An antibody Fv against the damage-inducible protein DinB

An isoleucine in a loop between helices marks this site on DinB, a damage-inducible protein from the Bacteroidota/Chlorobiota group. The starting Fv meets this loop and the helices on either side. All structures and binding outcomes described here are computational predictions, not measurements.

Target sequence, possibly a single domain: MVLVLREAWDRSNQVTIKLLEEIPEHYLSVKPSYGGRSVGAQFSHINNVRVQWLNAIDPVRYTGLILLQKDDHTYKSKIAEALRISSDRTGDLIDQSIRTDMKVKGFKNGINSFLFYLVSHDSHHRGQVITTLKSAKLNLDNKFLFDLWNSY

Starting Fv: VH: QVHLVQSGAEVKKPGASVKVSCKASGYTSSTEILHWVRQAPGQRLEWMGWILLRADFTRYSQKFQDRVTITRDTSASTAYMELSSLRSEDTAVYYCALPFYSSSGTLKSIWGQGTMVTVSS VL: DIVMTQSPDSLAVSLGERATINCKSSQNDLEFEFIKILVAWYQQKPGQPPKLLFYWDSTRSSGVPDRFSGSGSGTDFTLTISSLQAEDVAVYYCHQVFNDPWTFGGGTKVEIK

This is the structural model for those sequences.
Amino acid sequence: MVLVLREAWDRSNQVTIKLLEEIPEHYLSVKPSYGGRSVGAQFSHINNVRVQWLNAIDPVRYTGLILLQKDDHTYKSKIAEALRISSDRTGDLIDQSIRTDMKVKGFKNGINSFLFYLVSHDSHHRGQVITTLKSAKLNLDNKFLFDLWNSY
Amino acid sequence: QVHLVQSGAEVKKPGASVKVSCKASGYTSSTEILHWVRQAPGQRLEWMGWILLRADFTRYSQKFQDRVTITRDTSASTAYMELSSLRSEDTAVYYCALPFYSSSGTLKSIWGQGTMVTVSS
Amino acid sequence: DIVMTQSPDSLAVSLGERATINCKSSQNDLEFEFIKILVAWYQQKPGQPPKLLFYWDSTRSSGVPDRFSGSGSGTDFTLTISSLQAEDVAVYYCHQVFNDPWTFGGGTKVEIK
Repeated sequence: MVLVLREAWDRSNQVTIKLLEEIPEHYLSVKPSYGGRSVGAQFSHINNVRVQWLNAIDPVRYTGLILLQKDDHTYKSKIAEALRISSDRTGDLIDQSIRTDMKVKGFKNGINSFLFYLVSHDSHHRGQVITTLKSAKLNLDNKFLFDLWNSY
Repeated sequence: QVHLVQSGAEVKKPGASVKVSCKASGYTSSTEILHWVRQAPGQRLEWMGWILLRADFTRYSQKFQDRVTITRDTSASTAYMELSSLRSEDTAVYYCALPFYSSSGTLKSIWGQGTMVTVSS
Repeated sequence: DIVMTQSPDSLAVSLGERATINCKSSQNDLEFEFIKILVAWYQQKPGQPPKLLFYWDSTRSSGVPDRFSGSGSGTDFTLTISSLQAEDVAVYYCHQVFNDPWTFGGGTKVEIK
């Protein structure tokens, strides 16, 4: 059970990382026509939500997390490093919650509810990235987008 | 155990640069963030910036961003802080600090011994 | 930036009596109200680097005597030394580590009365 949950989380983060890596770095500044977060800011928001929740759950245990700031949003390598770190620490929380206590601060139904929340949040913002690029006529390869789901 | 050992005291003239080293002895993870903090005589501790030890990802205090460069040499387990265009106000003890999460789940905060930098005419 | 305001600046306490040090953080426009500012307490003796005593509201670093305790609520944090000993003469700093930049209180010098 622990191995399956940790592996599923890791694969969900792989989807996010693969999408980020496919996007040319100069596209990270692209915004929706209506305004709002740029492509890079969307990935940074994915990371920062993970960081803020990990801090709320156990601020002492999950040190070394990086909150991405506005100046980081156009640097693919910085965003990717932060996402890898926040993903690894989320995985550590999965492992700890299964071994010690199924409850997660702020989530009544424990680790499963927290993971569904994070996966849903990541997916929501990945969708906004793809929509932003399409609206700007900066389409990613359709085969790549289909194959992204093969990470699972 | 992990120890941070810094380079020795320095005396500098205004306008010069100083490069302080911080060597980790003992085991450390390459995923840790190393911070630089200074303390002028009689003043509070003041954060200067950090570096992610496994990558060239740095962040600088807005106050110092024009004059500070933080680097690392992972093969020597050493980080460096260079402060340029020194002024008398830069006279301080400079510390490196490494907060990390132990395997037992306890937060550790390891500080170097400090490097006194004196800037005088 | 989160500003840490520490009081008093200095404190003289008789041996064996209680010393209380206060620290207040400015509010931060964090997206989630449930996010707590992580506060650490450091002891610094002359010519030495800061030594971690305490982090969050009750977690004590290894080897720190039981007379050191902390509490916190919202933006207000307290370090208490229940029975001051001679070796507790030092400057004490509160420190927030959650968000960049790291910020420190101005320090409280604790002396024997």

Numbering runs sequentially along each chain and follows no antibody scheme. Binder residues are labelled VH or VL, and all others belong to the target. Each variant is compared with its parent, the best design up to that point.

(1) Isoleucine in place of VL Leu38, together with glutamate in place of VL Asp100, is predicted to be strongly deleterious. In the parent, VL Leu38 in CDR-L1 rests against Pro59, and VL Asp100 in CDR-L3 grazes Gln69. The variant cannot be placed reliably on the target, so its contacts offer no explanation and neither mutation can be singled out. The parent is kept.

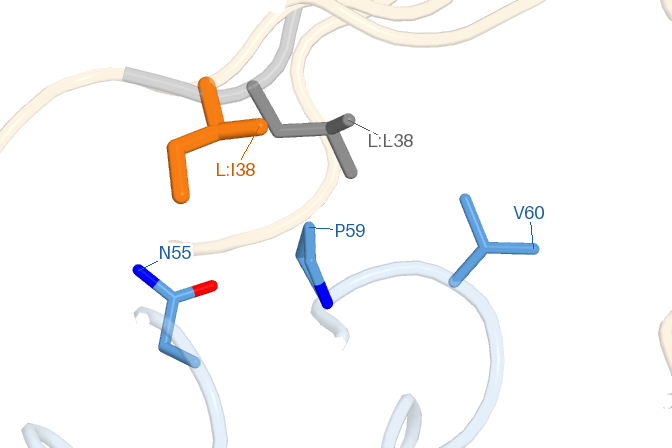
Isoleucine in place of VL Leu38 near Asn55, Pro59 and Val60, with the old side chain gray, the new one orange and target residues blue. Here and below, any dashes link polar atoms that lie close in one sampled model; only those that persist from model to model count as bonds in the text.

(2) Tyrosine in place of VH Thr31 is predicted to be beneficial. The threonine, in CDR-H1, only brushes Arg89, whereas the tyrosine lies against helical Ile85 and Asp88 and forms a hydrogen bond with the latter. A long aromatic side chain with a polar tip probably suits this mix of aliphatic and acidic surface. Several CDR-L1 contacts also shift. The variant becomes the parent.

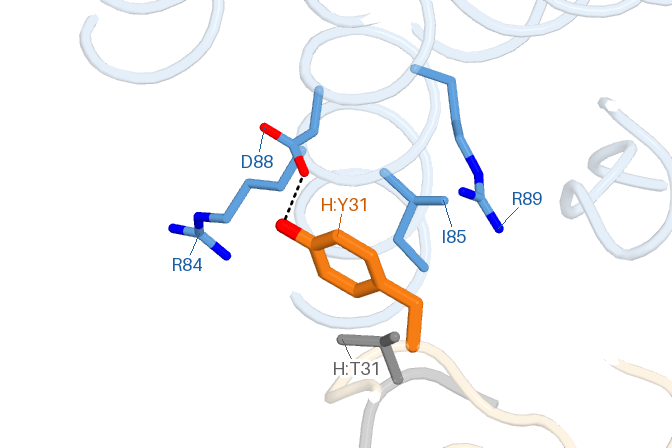
Tyrosine in place of VH Thr31, with target Arg84, Ile85, Asp88 and Arg89.

(3) With phenylalanine in place of VH Leu52, the predicted effect is strongly deleterious. The leucine, in CDR-H2, sits against Glu81 and Ile85 on the same helix. No dependable model of the complex emerges, so crowding by the larger ring is only a conjecture. Leucine stays.

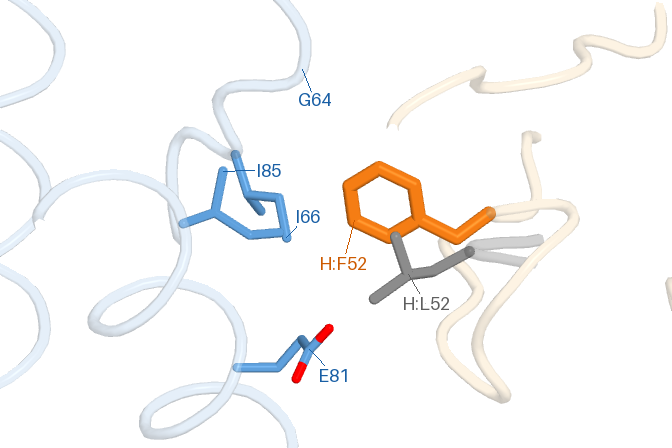
Phenylalanine in place of VH Leu52, with target Gly64, Ile66, Glu81 and Ile85.

(4) Isoleucine in place of VH Leu52 is also predicted to be strongly deleterious, and again the binding arrangement is unresolved. The two residues are alike in size and hydrophobicity, but isoleucine branches closer to the backbone. The fit against Glu81 and Ile85 may therefore depend on shape. The mutation is discarded.

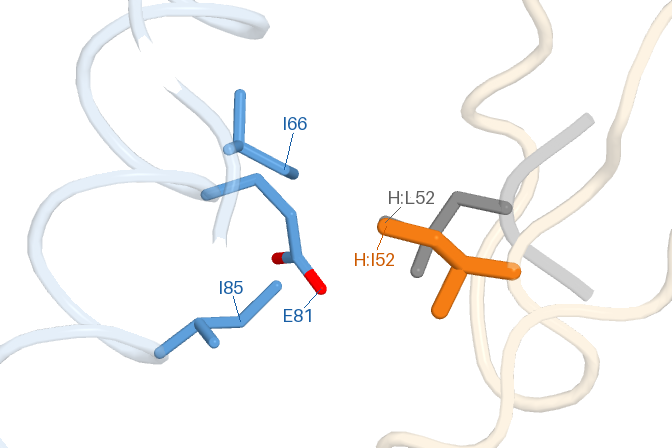
Isoleucine in place of VH Leu52, with target Ile66, Glu81 and Ile85.

(5) Leucine in place of VH Ile33 is predicted to be beneficial. In the parent this CDR-H1 residue touches Gly64, while the leucine meets Ile66, the loop isoleucine, and plausibly makes a better hydrophobic fit. Elsewhere, VL Phe32 trades Leu67 for Val49, VL Phe34 gains Trp53 and Ala56, and VL Lys36 loses a backbone hydrogen bond to Asn55, so the benefit may not be purely local. The mutation is carried forward alongside VH Tyr31.

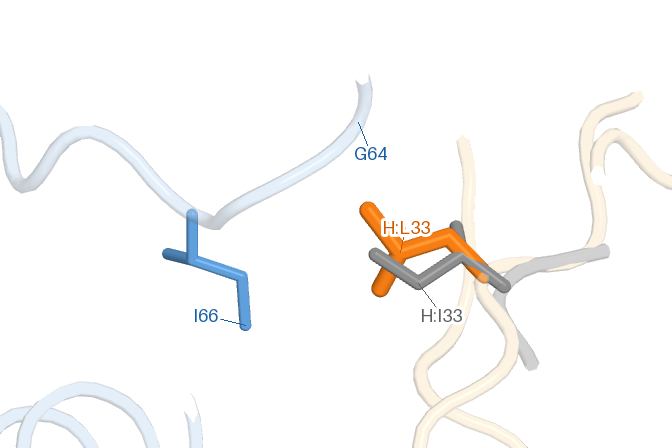
Leucine in place of VH Ile33, with target Gly64 and Ile66.

(6) Combining lysine in place of VH Arg54 with threonine in place of VL Phe32 is predicted to be deleterious. In CDR-H2, the lysine preserves the arginine's salt bridge to Glu81. In CDR-L1, the phenylalanine covers Val49 and Gln52, but the threonine makes no lasting contact. VL Lys36 also comes near the like-charged Lys105. Loss of the ring is a plausible cause, although the mutations are not tested separately. Neither is retained.

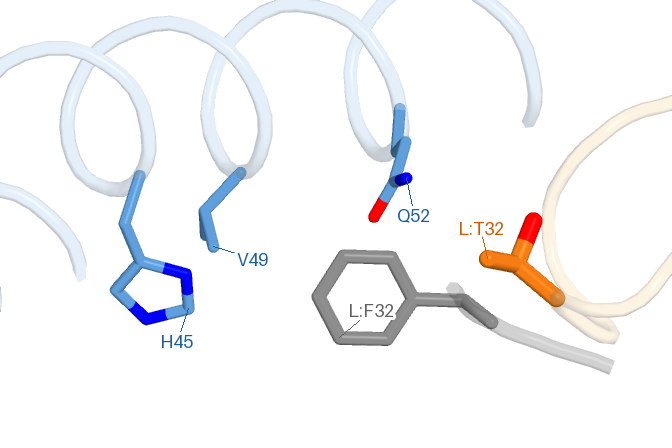
Threonine in place of VL Phe32, with target His45, Val49 and Gln52.

(7) For phenylalanine in place of VH Leu33, the prediction is strongly deleterious. The ring keeps the leucine's contact with Ile66 and adds Gly64. However, VH Leu52 parts from Ile85, VH Phe57 from Leu68 and VH Tyr101 from Arg61, despite some gains in CDR-L1. The extra bulk appears to unseat the surrounding VH loops, so reaching Ile66 is not sufficient in itself. The parent stands.

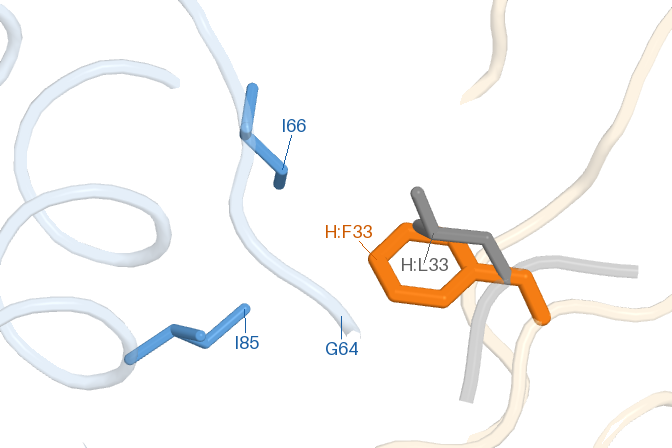
Phenylalanine in place of VH Leu33, with target Gly64, Ile66 and Ile85.

(8) Threonine in place of VL Asp57 is predicted to be deleterious. Neither side chain at this CDR-L2 position engages the target consistently, and the only loss is between VL Phe32 and Val49. The contacts do not clearly account for the result. Aspartate is kept.

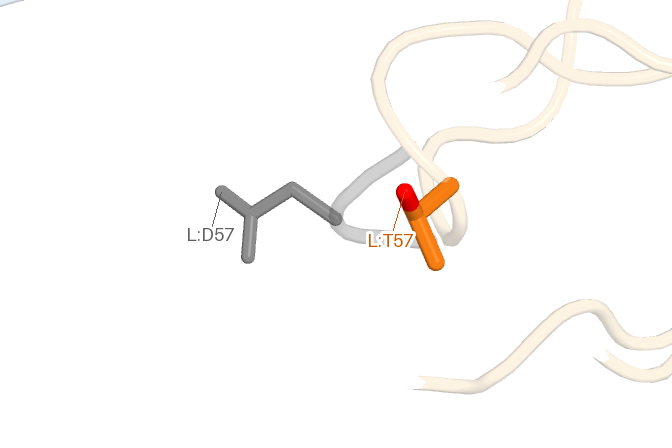
Threonine in place of VL Asp57, with the old binder overlaid on the new pose and no target residue near enough to draw.

(9) Valine in place of VH Arg59, paired with tyrosine in place of VL Phe98, has a strongly deleterious predicted effect. The CDR-H2 arginine forms a salt bridge with Asp72, hydrogen-bonds to the Leu67 backbone and lies along Gln69. The CDR-L3 phenylalanine touches Asn55 and Leu67. The variant yields no trustworthy complex. Valine cannot supply the arginine's polar interactions, which makes it the likelier cause, but the tyrosine cannot be excluded. Both mutations are dropped.

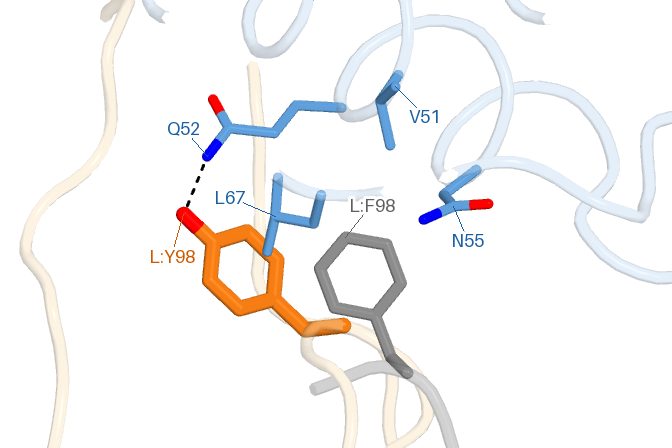
Tyrosine in place of VL Phe98, with target Val51, Gln52, Asn55 and Leu67.

(10) Glutamine in place of VL Lys36 is predicted to be neutral. The CDR-L1 lysine only skims Asn55, and the glutamine has no persistent partner. The positive charge seems to contribute little in this parent, which remains unchanged.

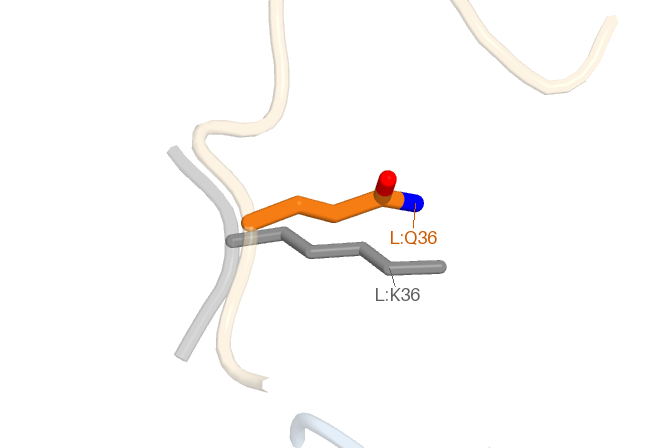
Glutamine in place of VL Lys36, with no target residue within drawing range.

(11) Phenylalanine in place of VH Leu52, now in a parent carrying VH Leu33, is predicted to be strongly deleterious. This time the complex can be modelled: the ring retains Glu81 and Ile85 and also reaches Ile66. Across the interface, though, VL Phe34 loses Ala56 and VL Trp56 loses Pro59. The added local contact may come at the expense of how the whole Fv sits. Leucine is retained.

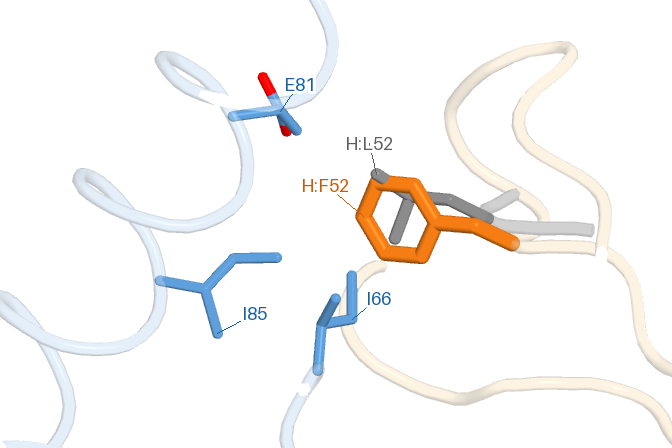
Phenylalanine in place of VH Leu52, beside target Ile66, Glu81 and Ile85.

(12) Serine in place of VL Leu38 gives a neutral prediction. The small polar side chain gives up the leucine's contact with Pro59, which thus appears dispensable. This directs some suspicion towards VL Glu100 in variant 1, although tolerance of serine need not imply tolerance of isoleucine. The parent is kept.

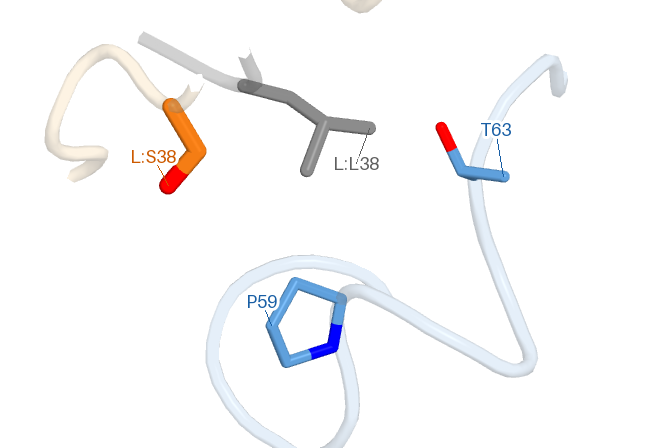
Serine in place of VL Leu38, with target Pro59 and Thr63.

(13) Proline in place of VH Leu52 is predicted to be strongly deleterious. Contact with Glu81 and Ile85 disappears at this position, VH Arg54 loses its salt bridge to Glu81, and VH Phe57 leaves Leu68. Proline restricts the backbone and may distort CDR-H2. Taken with the phenylalanine and isoleucine results, this suggests that leucine's particular shape both fits the helix and supports the loop. The mutation is discarded.

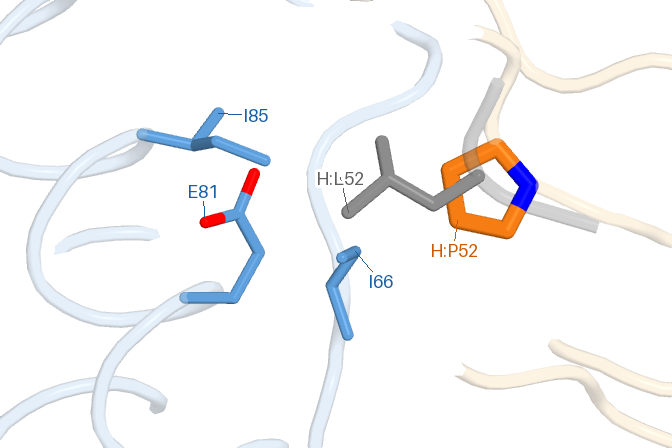
Proline in place of VH Leu52, with target Ile66, Glu81 and Ile85.

(14) Tyrosine in place of VL Asn99, with leucine in place of VL Pro101, is predicted to be beneficial. The asparagine scarcely reaches Leu67, whereas the tyrosine lies against Val51, Gln52, Asn55 and Leu67, and its backbone hydrogen-bonds to that of Gly64. The proline has no regular partner, and the leucine merely grazes Gln69. Between them, VL Asp100 now touches Ile66, pairs backbone to backbone with Leu65 and hydrogen-bonds to the Leu67 backbone, while some CDR-L1 contacts are lost. The ring may anchor CDR-L3 while removal of proline lets it align with the target loop, but the two contributions cannot be separated. Both mutations are kept.

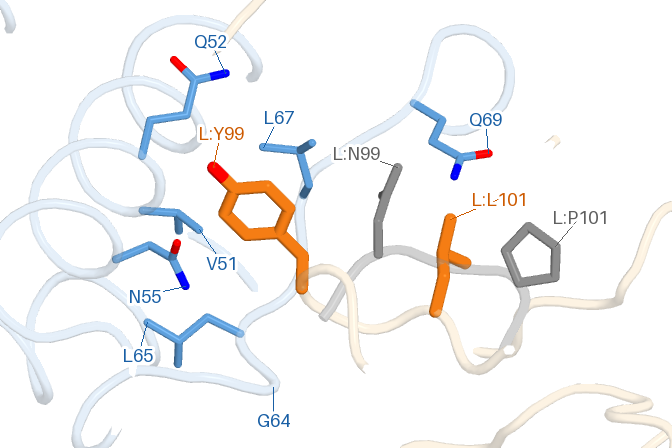
Tyrosine in place of VL Asn99 and leucine in place of VL Pro101, with the old binder overlaid on the new pose, near target Val51, Gln52, Asn55, Gly64, Leu65, Leu67 and Gln69.

Variant 14 is the best design overall, combining VH Tyr31 and Leu33 with VL Tyr99 and Leu101. Its interface is modelled with confidence, and it is predicted to be far better than the starting Fv.

Final Fv: VH: QVHLVQSGAEVKKPGASVKVSCKASGYTSSYELLHWVRQAPGQRLEWMGWILLRADFTRYSQKFQDRVTITRDTSASTAYMELSSLRSEDTAVYYCALPFYSSSGTLKSIWGQGTMVTVSS VL: DIVMTQSPDSLAVSLGERATINCKSSQNDLEFEFIKILVAWYQQKPGQPPKLLFYWDSTRSSGVPDRFSGSGSGTDFTLTISSLQAEDVAVYYCHQVFYDLWTFGGGTKVEIK

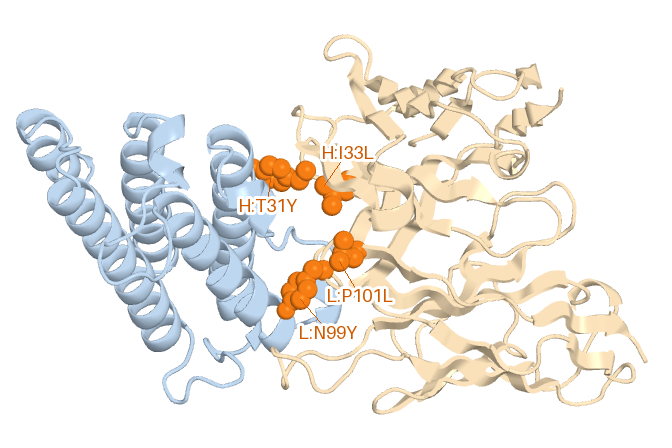
The final complex, with the target pale blue, the binder pale orange and side chains that differ from the start as orange spheres.

The predictions favor a binder that surrounds Ile66 with well-fitted hydrophobic side chains: leucine at VH 33, alongside VH Trp50 and Phe57, neither of which is varied here. On the helix bearing Glu81, Ile85 and Asp88, they favor tyrosine at VH 31 and specifically leucine at VH 52. The best model also pairs VH Arg54 with Glu81 and VH Arg59 with Asp72, although neither arginine is tested alone. On the other side, the favored CDR-L3 combines VL Tyr99, Asp100 and Leu101, covering the helix around Gln52 and hydrogen-bonding to the target loop's backbone. An aromatic ring at VL 32 is probably worth keeping, as is aspartate at VL 57, while VL 36 tolerates glutamine and VL 38 serine. The predictions argue against phenylalanine at VH 33 or 52 and against isoleucine or proline at VH 52, and they caution against adding a local contact at the cost of the wider fit.